A lone proline sits in a loop between two helices of the target, pyrroloquinoline quinone biosynthesis protein PqqE from Pseudomonadales. The site spans that loop and both helices, one rich in alanines, the other in larger hydrophobic side chains. All structures and outcomes here are computed predictions, and no binding has been measured.

The target sequence is MQITSNLLGAGLSTYQGGQQRVEQAASAIASATAPVLGNSQAVSEITEQLIQLKVGEHSAKLGARMIQSADEVLGTLIDTQA

The starting binder, a helical minibinder of 88 residues, is PEEEFKKALEIAKNGQSEEALKKVKKLVKKTDDPTDLIRALGVLALAAVKGDEKDEKRAKKQMDAIEEKGNEIVRLIVKKMKEVLGLS

Predicted starting complex, target first:
Amino acid sequence: MQITSNLLGAGLSTYQGGQQRVEQAASAIASATAPVLGNSQAVSEITEQLIQLKVGEHSAKLGARMIQSADEVLGTLIDTQA
Amino acid sequence: PEEEFKKALEIAKNGQSEEALKKVKKLVKKTDDPTDLIRALGVLALAAVKGDEKDEKRAKKQMDAIEEKGNEIVRLIVKKMKEVLGLS
Repeated sequence: MQITSNLLGAGLSTYQGGQQRVEQAASAIASATAPVLGNSQAVSEITEQLIQLKVGEHSAKLGARMIQSADEVLGTLIDTQA
Repeated sequence: PEEEFKKALEIAKNGQSEEALKKVKKLVKKTDDPTDLIRALGVLALAAVKGDEKDEKRAKKQMDAIEEKGNEIVRLIVKKMKEVLGLS
């Protein structure tokens, strides 16, 4: 029970944080005003957002797998009690 | 034009990657402004991440088109985006 509850809570937090990070990074790029800066600054700023977007994507996928694992364990427990 | 890219971004945020990709394609046809092209890349990245494998391929095709018409800064950003997202 505690392992399943911890996994579900961690999974939800990780998924939600990952989704928020992806959306924030993409929004920053889509709202770009940086092209008036020099080449290296513009590339550096967008690259940072791309890295955050990829980290967020990874986190969301990890959180989703954790939620799925918790759901499968919970479903097994419910079936055995029926 | 910035507002139109924000609308496309909201479509992609809602998981409607195909619709967002269609809107961005139309917007990119109407502009050669490097700032608009970078804004389009932000929407394409989100659509690729949230979409399925077909959406990812469609996003890459549009990134390639932007790379061809963009200036040096846009081209560098597209190359980095494809590298980071694993679309090279």

Binder helices 1 and 3 initially lie against the target's V22 to A30, with helix 3 also reaching the loop at A32 and P35. Helix 5 follows the target from N39 to K54. Every change below is made in the binder, on the running best.

What comes of changing K to L at position 6, in helix 1? The variant underperforms badly in silico. K6 only grazes target S31, and with leucine no reliable complex is predicted. So slight a contact does not explain the result.

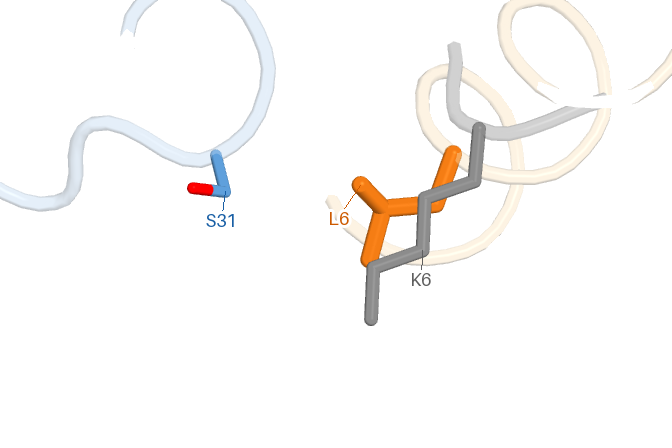
K to L at position 6 near target S31, with the old side chain gray, the new one orange and target residues blue. Each close-up shows one of several predicted models, with close polar atoms joined by dashes; the discussion ignores those that don't recur across predictions.

How about L to F at position 9, with M to A at position 81? The pair is predicted to be beneficial and becomes the running best. F9 keeps leucine's contacts with target A26, S27 and A30, small residues that plausibly leave room for a ring. In helix 5, A81 still reaches target L50, while binder I73 leaves target N39. Neither change can be credited separately.

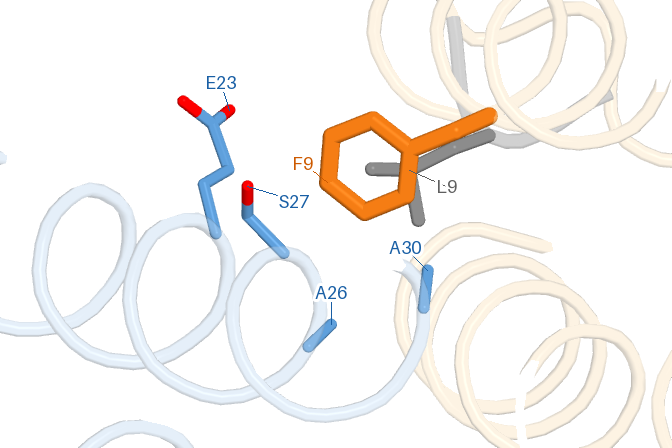
L to F at position 9, with target E23, A26, S27 and A30.

Does I to V at position 73 matter? It is predicted to be neutral and is not kept. This helix 5 side chain trades target V43 for V36 and G38 in the loop, apparently an even exchange.

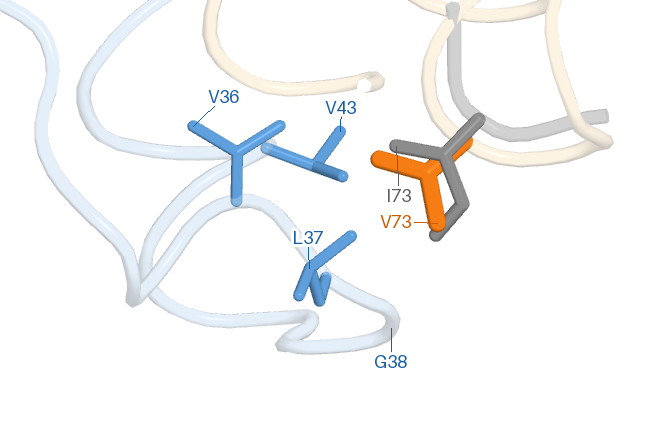
I to V at position 73, with target V36, G38 and V43.

What if R to W at position 39 accompanies L to V at position 85? The prediction is strongly deleterious, with no dependable pose. In helix 3, R39 lies against target A30 and A32 and hydrogen-bonds to the A32 backbone, an arrangement a rigid indole may be unable to copy. L85 only brushes target L53 and K54, though its change could contribute.

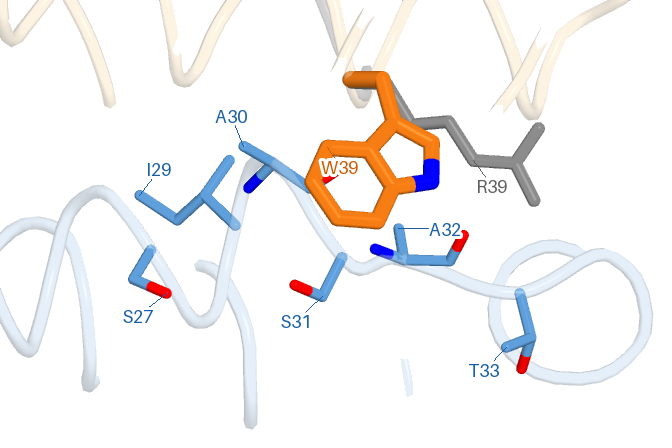
R to W at position 39, overlaid on the earlier pose near target A30 and A32.

Now, what of E to K at position 2, V to I at position 49 and I to D at position 73? In silico they make no appreciable difference, and none is retained. K2 skims target S31 and T33. I49 keeps target V22 and exchanges E57 for L53. D73 stays on target V43 and hydrogen-bonds to the G38 backbone, while binder I38 loses target A32. Position 73 seems to tolerate varied chemistry.

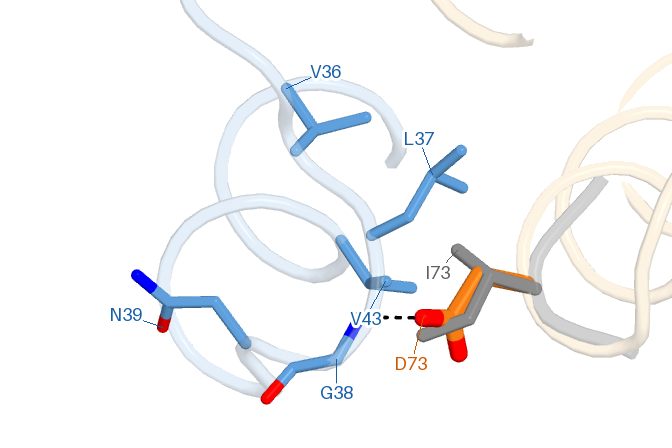
I to D at position 73, with target G38 and V43.

How does helix 3 respond to V to I at position 43, A to R at position 45 and K to I at position 50? This variant underperforms severely in silico and cannot be placed with confidence. Isoleucine cannot form the salt bridge that K50 makes with target E23. Binder V43 and A45 only graze target A30 and L53 respectively, but larger replacements might crowd the interface.

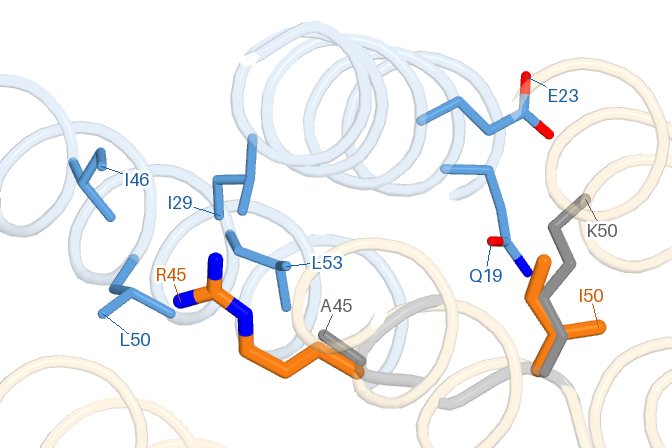
A to R at position 45 and K to I at position 50, overlaid on the earlier pose near target E23 and L53.

What would K to Y at position 13 and I to F at position 38 do? They are predicted to be highly deleterious, leaving no credible complex. K13 rests on target E23, and I38 on target A32 and L37. The first change removes a positive charge beside an acid, and the second adds bulk against the loop. Either could be responsible.

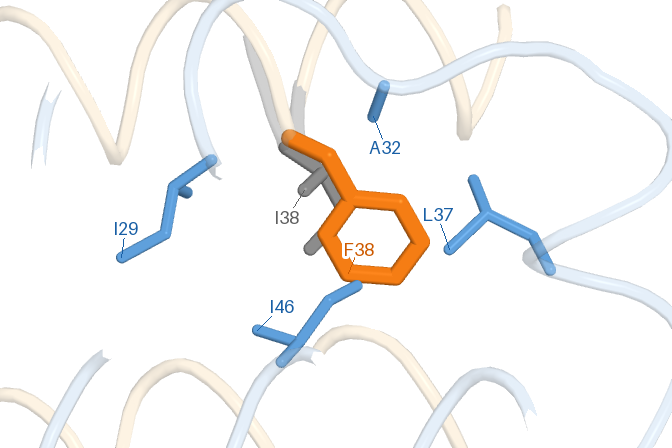
I to F at position 38, overlaid on the earlier pose near target A32 and L37.

And I to Q at position 38, alone? It outperforms the running best in silico and replaces it. Glutamine keeps target A32, gives up L37 and hydrogen-bonds to the backbone of I29. Binder L41 also settles on target I29, although binder R39 loses target A30 and its backbone bond to A32. Where a helix ends, backbone groups can lack partners, which may be why an amide suits this spot.

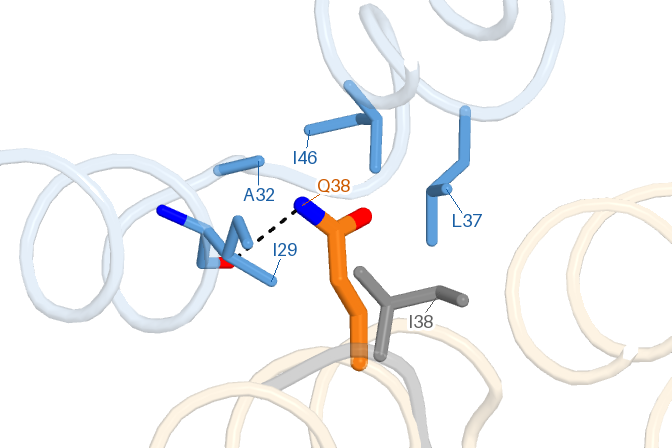
I to Q at position 38, with target I29, A32 and L37.

What follows from K to L at position 6, V to I at position 49 and I to L at position 77? A heavily deleterious effect is predicted. Position 6 makes no lasting contact, and I49 keeps valine's target partners, V22, L53 and E57. In helix 5, L77 holds target I46 but drops V43, and binder L41 leaves target I29. Thinner hydrophobic packing may account for some of the decline.

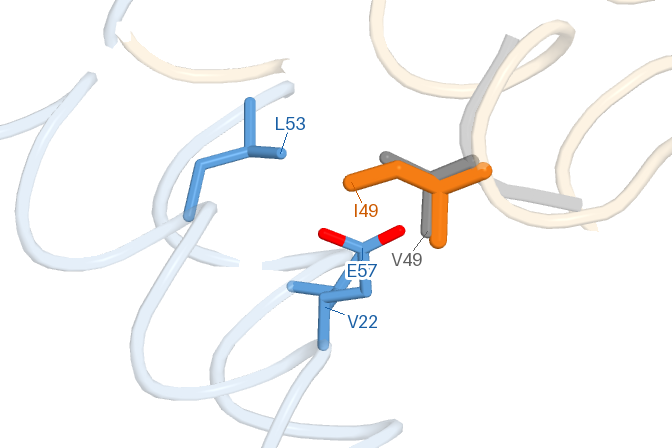
V to I at position 49, with target V22, L53 and E57.

What about K to S at position 13 with K to N at position 50? The variant underperforms by a wide margin in silico. Both lysines touch target E23, whereas neither short, uncharged replacement holds any steady contact. The salt bridge disappears and the binder shifts, suggesting that this glutamate helps fix its position.

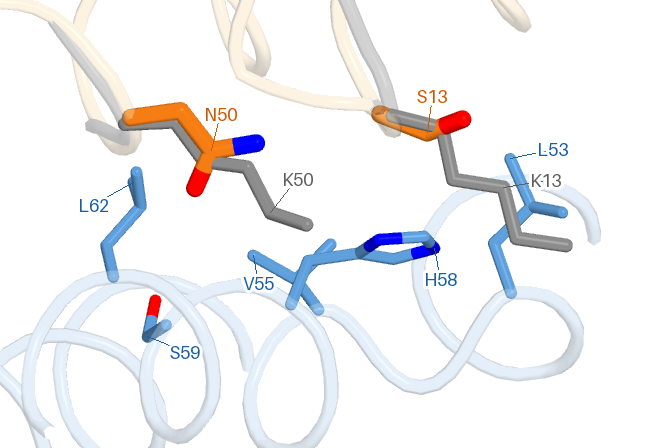
K to S at position 13 and K to N at position 50, with the old binder overlaid on the new pose near target L53, V55, H58, S59 and L62.

Where do F to N at position 9, L to F at position 46 and V to R at position 49 lead? They prove strongly deleterious in the model, which finds no convincing pose. F9 covers target A26 and S27, L46 also meets A26, and V49 touches V22, L53 and E57. Two polar side chains and a bulkier ring probably disrupt this largely nonpolar patch.

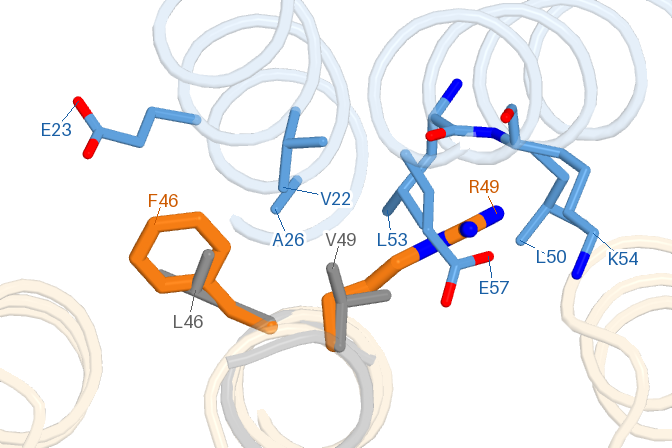
L to F at position 46 and V to R at position 49, overlaid on the earlier pose near target V22, A26 and L53.

How does K to L at position 6 fare by itself on the present running best? It underperforms in silico. Neither side chain steadily touches the target, yet binder L41 again loses target I29. The effect seems indirect, and the contacts do not reveal its cause.

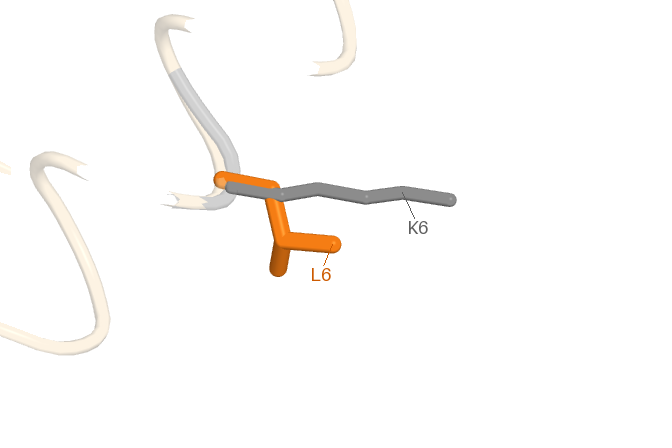
K to L at position 6, with no target residue close enough to draw.

What happens with F to R at position 9 and K to P at position 80? The pair is predicted to be very deleterious. R9 keeps target A26 but loses S27, and P80 only skirts the target. Binder K50 moves its salt bridge from target E23 to E57, and binder L41 and V49 lose target I29 and V22. New hydrogen bonds to target Q19 and K54 do not appear to compensate. Proline may also distort helix 5.

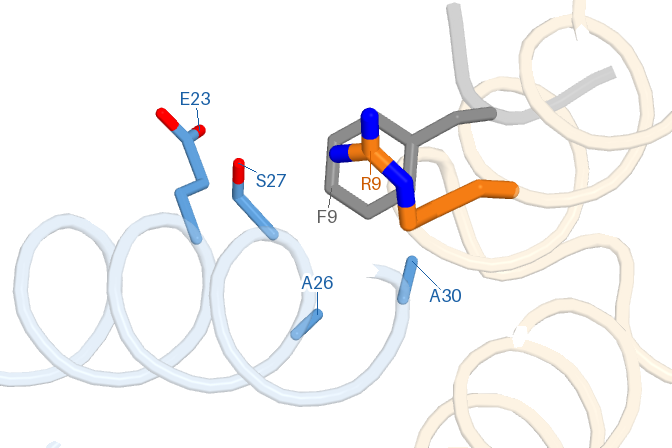
F to R at position 9, with target A26, S27 and A30.

And if K to I at position 13 joins K to R at position 50 and L to V at position 85? In silico, the combination underperforms sharply. R50 keeps the salt bridge to target E23, touches V22 and hydrogen-bonds to Q19. I13 still meets target E23, but without a complementary charge. V85 has no steady contact, and binder L41 loses target I29, while binder R39 and L87 gain target A30 and K54. The contacts single out no cause.

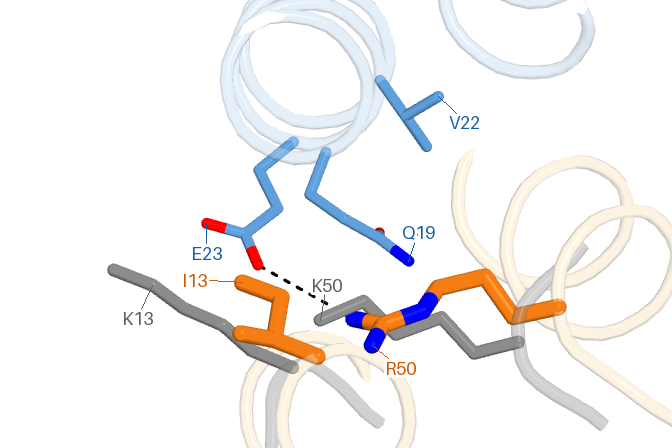
K to I at position 13 and K to R at position 50, with target Q19, V22 and E23.

What results from E to K at position 2, T to V at position 35 and K to R at position 50? This variant outperforms the running best in silico, and all three changes carry forward. K2 makes no steady contact. Where T35 grazes target A32, V35 packs against L37. R50's branched tip bridges to target E23 and bonds to Q19, this time with binder K13 intact. Binder Q38 moves its backbone bonding from target I29 to A34 and V36, while binder R39 regains target A30 and binder L41 leaves target I29. The credit cannot be apportioned.

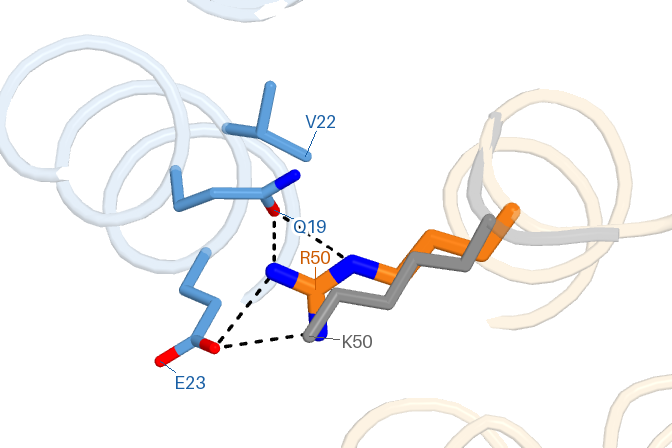
K to R at position 50, with target Q19, V22 and E23.

What is the effect of Q to I at position 38, V to I at position 49 and K to L at position 80? The model finds it strongly deleterious. I38 retains target A32 and I46 but loses P35, V36 and both backbone hydrogen bonds. I49 adds target V22, and L80 stays marginal. Binder R39 recovers its bond to target A32, while binder V84 loses target L50. The weakened hold on the loop is a plausible contributor.

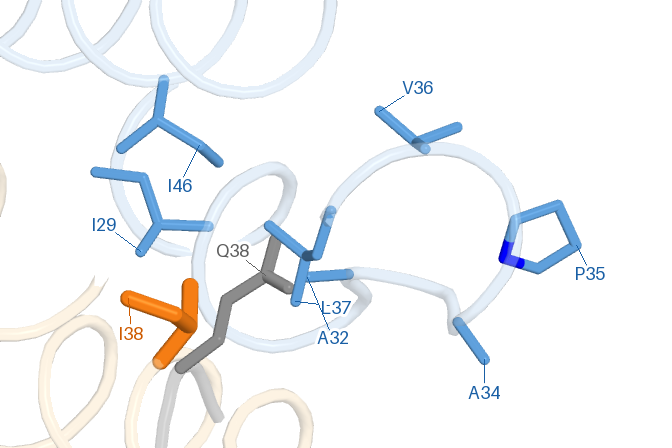
Q to I at position 38, with target A32, A34, P35, V36 and I46.

What does Q to I at position 38 do unaccompanied? It is predicted to be deleterious. Isoleucine touches target A32 and L37, but its side chain cannot hydrogen-bond. Binder V35 gains target A32, T33 and A34, while binder I73 loses target V36. Extra packing apparently cannot replace the amide's bonds.

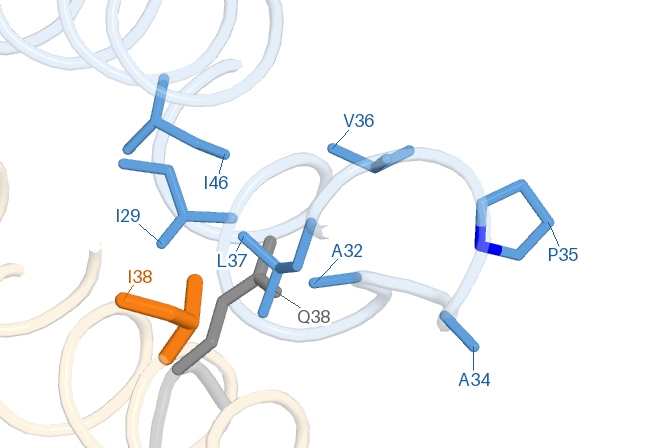
Q to I at position 38, with target A32, A34, V36 and L37.

What if Q to I at position 38 comes with K to R at position 57 and I to L at position 77? The trio underperforms greatly in silico. I38 again lacks the backbone bonds, and position 57, in helix 4, makes no steady contact. L77 once more drops target V43, and binder I73 and V84 lose target V36 and L50, despite new loop contacts from binder V35 and R39. The steeper decline may reflect poorer packing along helix 5.

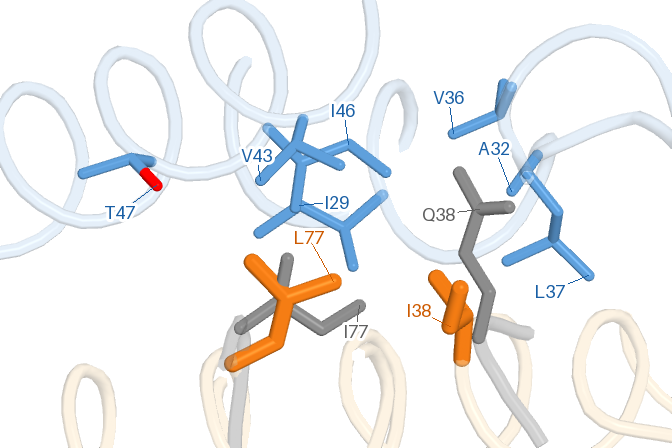
Q to I at position 38 and I to L at position 77, with target A32, L37, V43 and I46.

The best design overall carries K2, F9, V35, Q38, R50 and A81. It far outperforms the start in silico, with a confidently predicted interface.

Its sequence is PKEEFKKAFEIAKNGQSEEALKKVKKLVKKTDDPVDLQRALGVLALAAVRGDEKDEKRAKKQMDAIEEKGNEIVRLIVKKAKEVLGLS

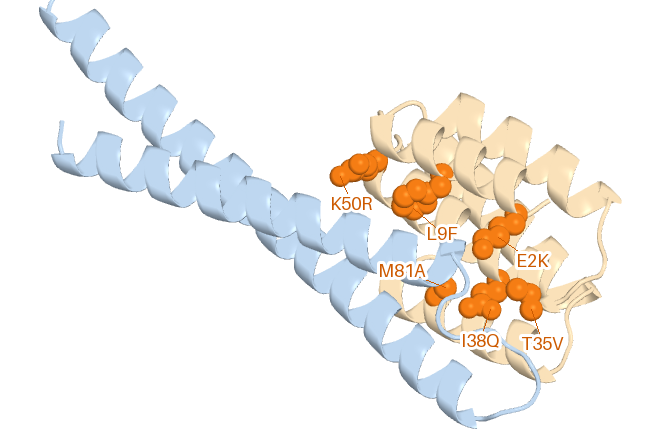
The final complex, with the target pale blue, the binder pale orange and side chains that differ from the start as orange spheres.

What, then, does this target want? The predictions favor glutamine at binder position 38, bonding to the loop backbone, the preference best supported by single changes. They favor long, positive side chains at positions 13 and 50 beside target E23, with arginine at 50 also reaching Q19. Nonpolar residues carry much of the rest: binder F9 and L46 over target A26, V35 on L37, V49 on L53, I77 on V43 and I46, and A81 and V84 on L50. Binder R39 covers target A30 and A32, while position 73 appears permissive.

The predictions argue against isoleucine at position 38 and leucine at position 6. Less certainly, because these changes only appear in combinations, they disfavor losing the charges beside target E23, polar residues at 9, aromatic bulk at 38 or 39, leucine at 77 and proline at 80.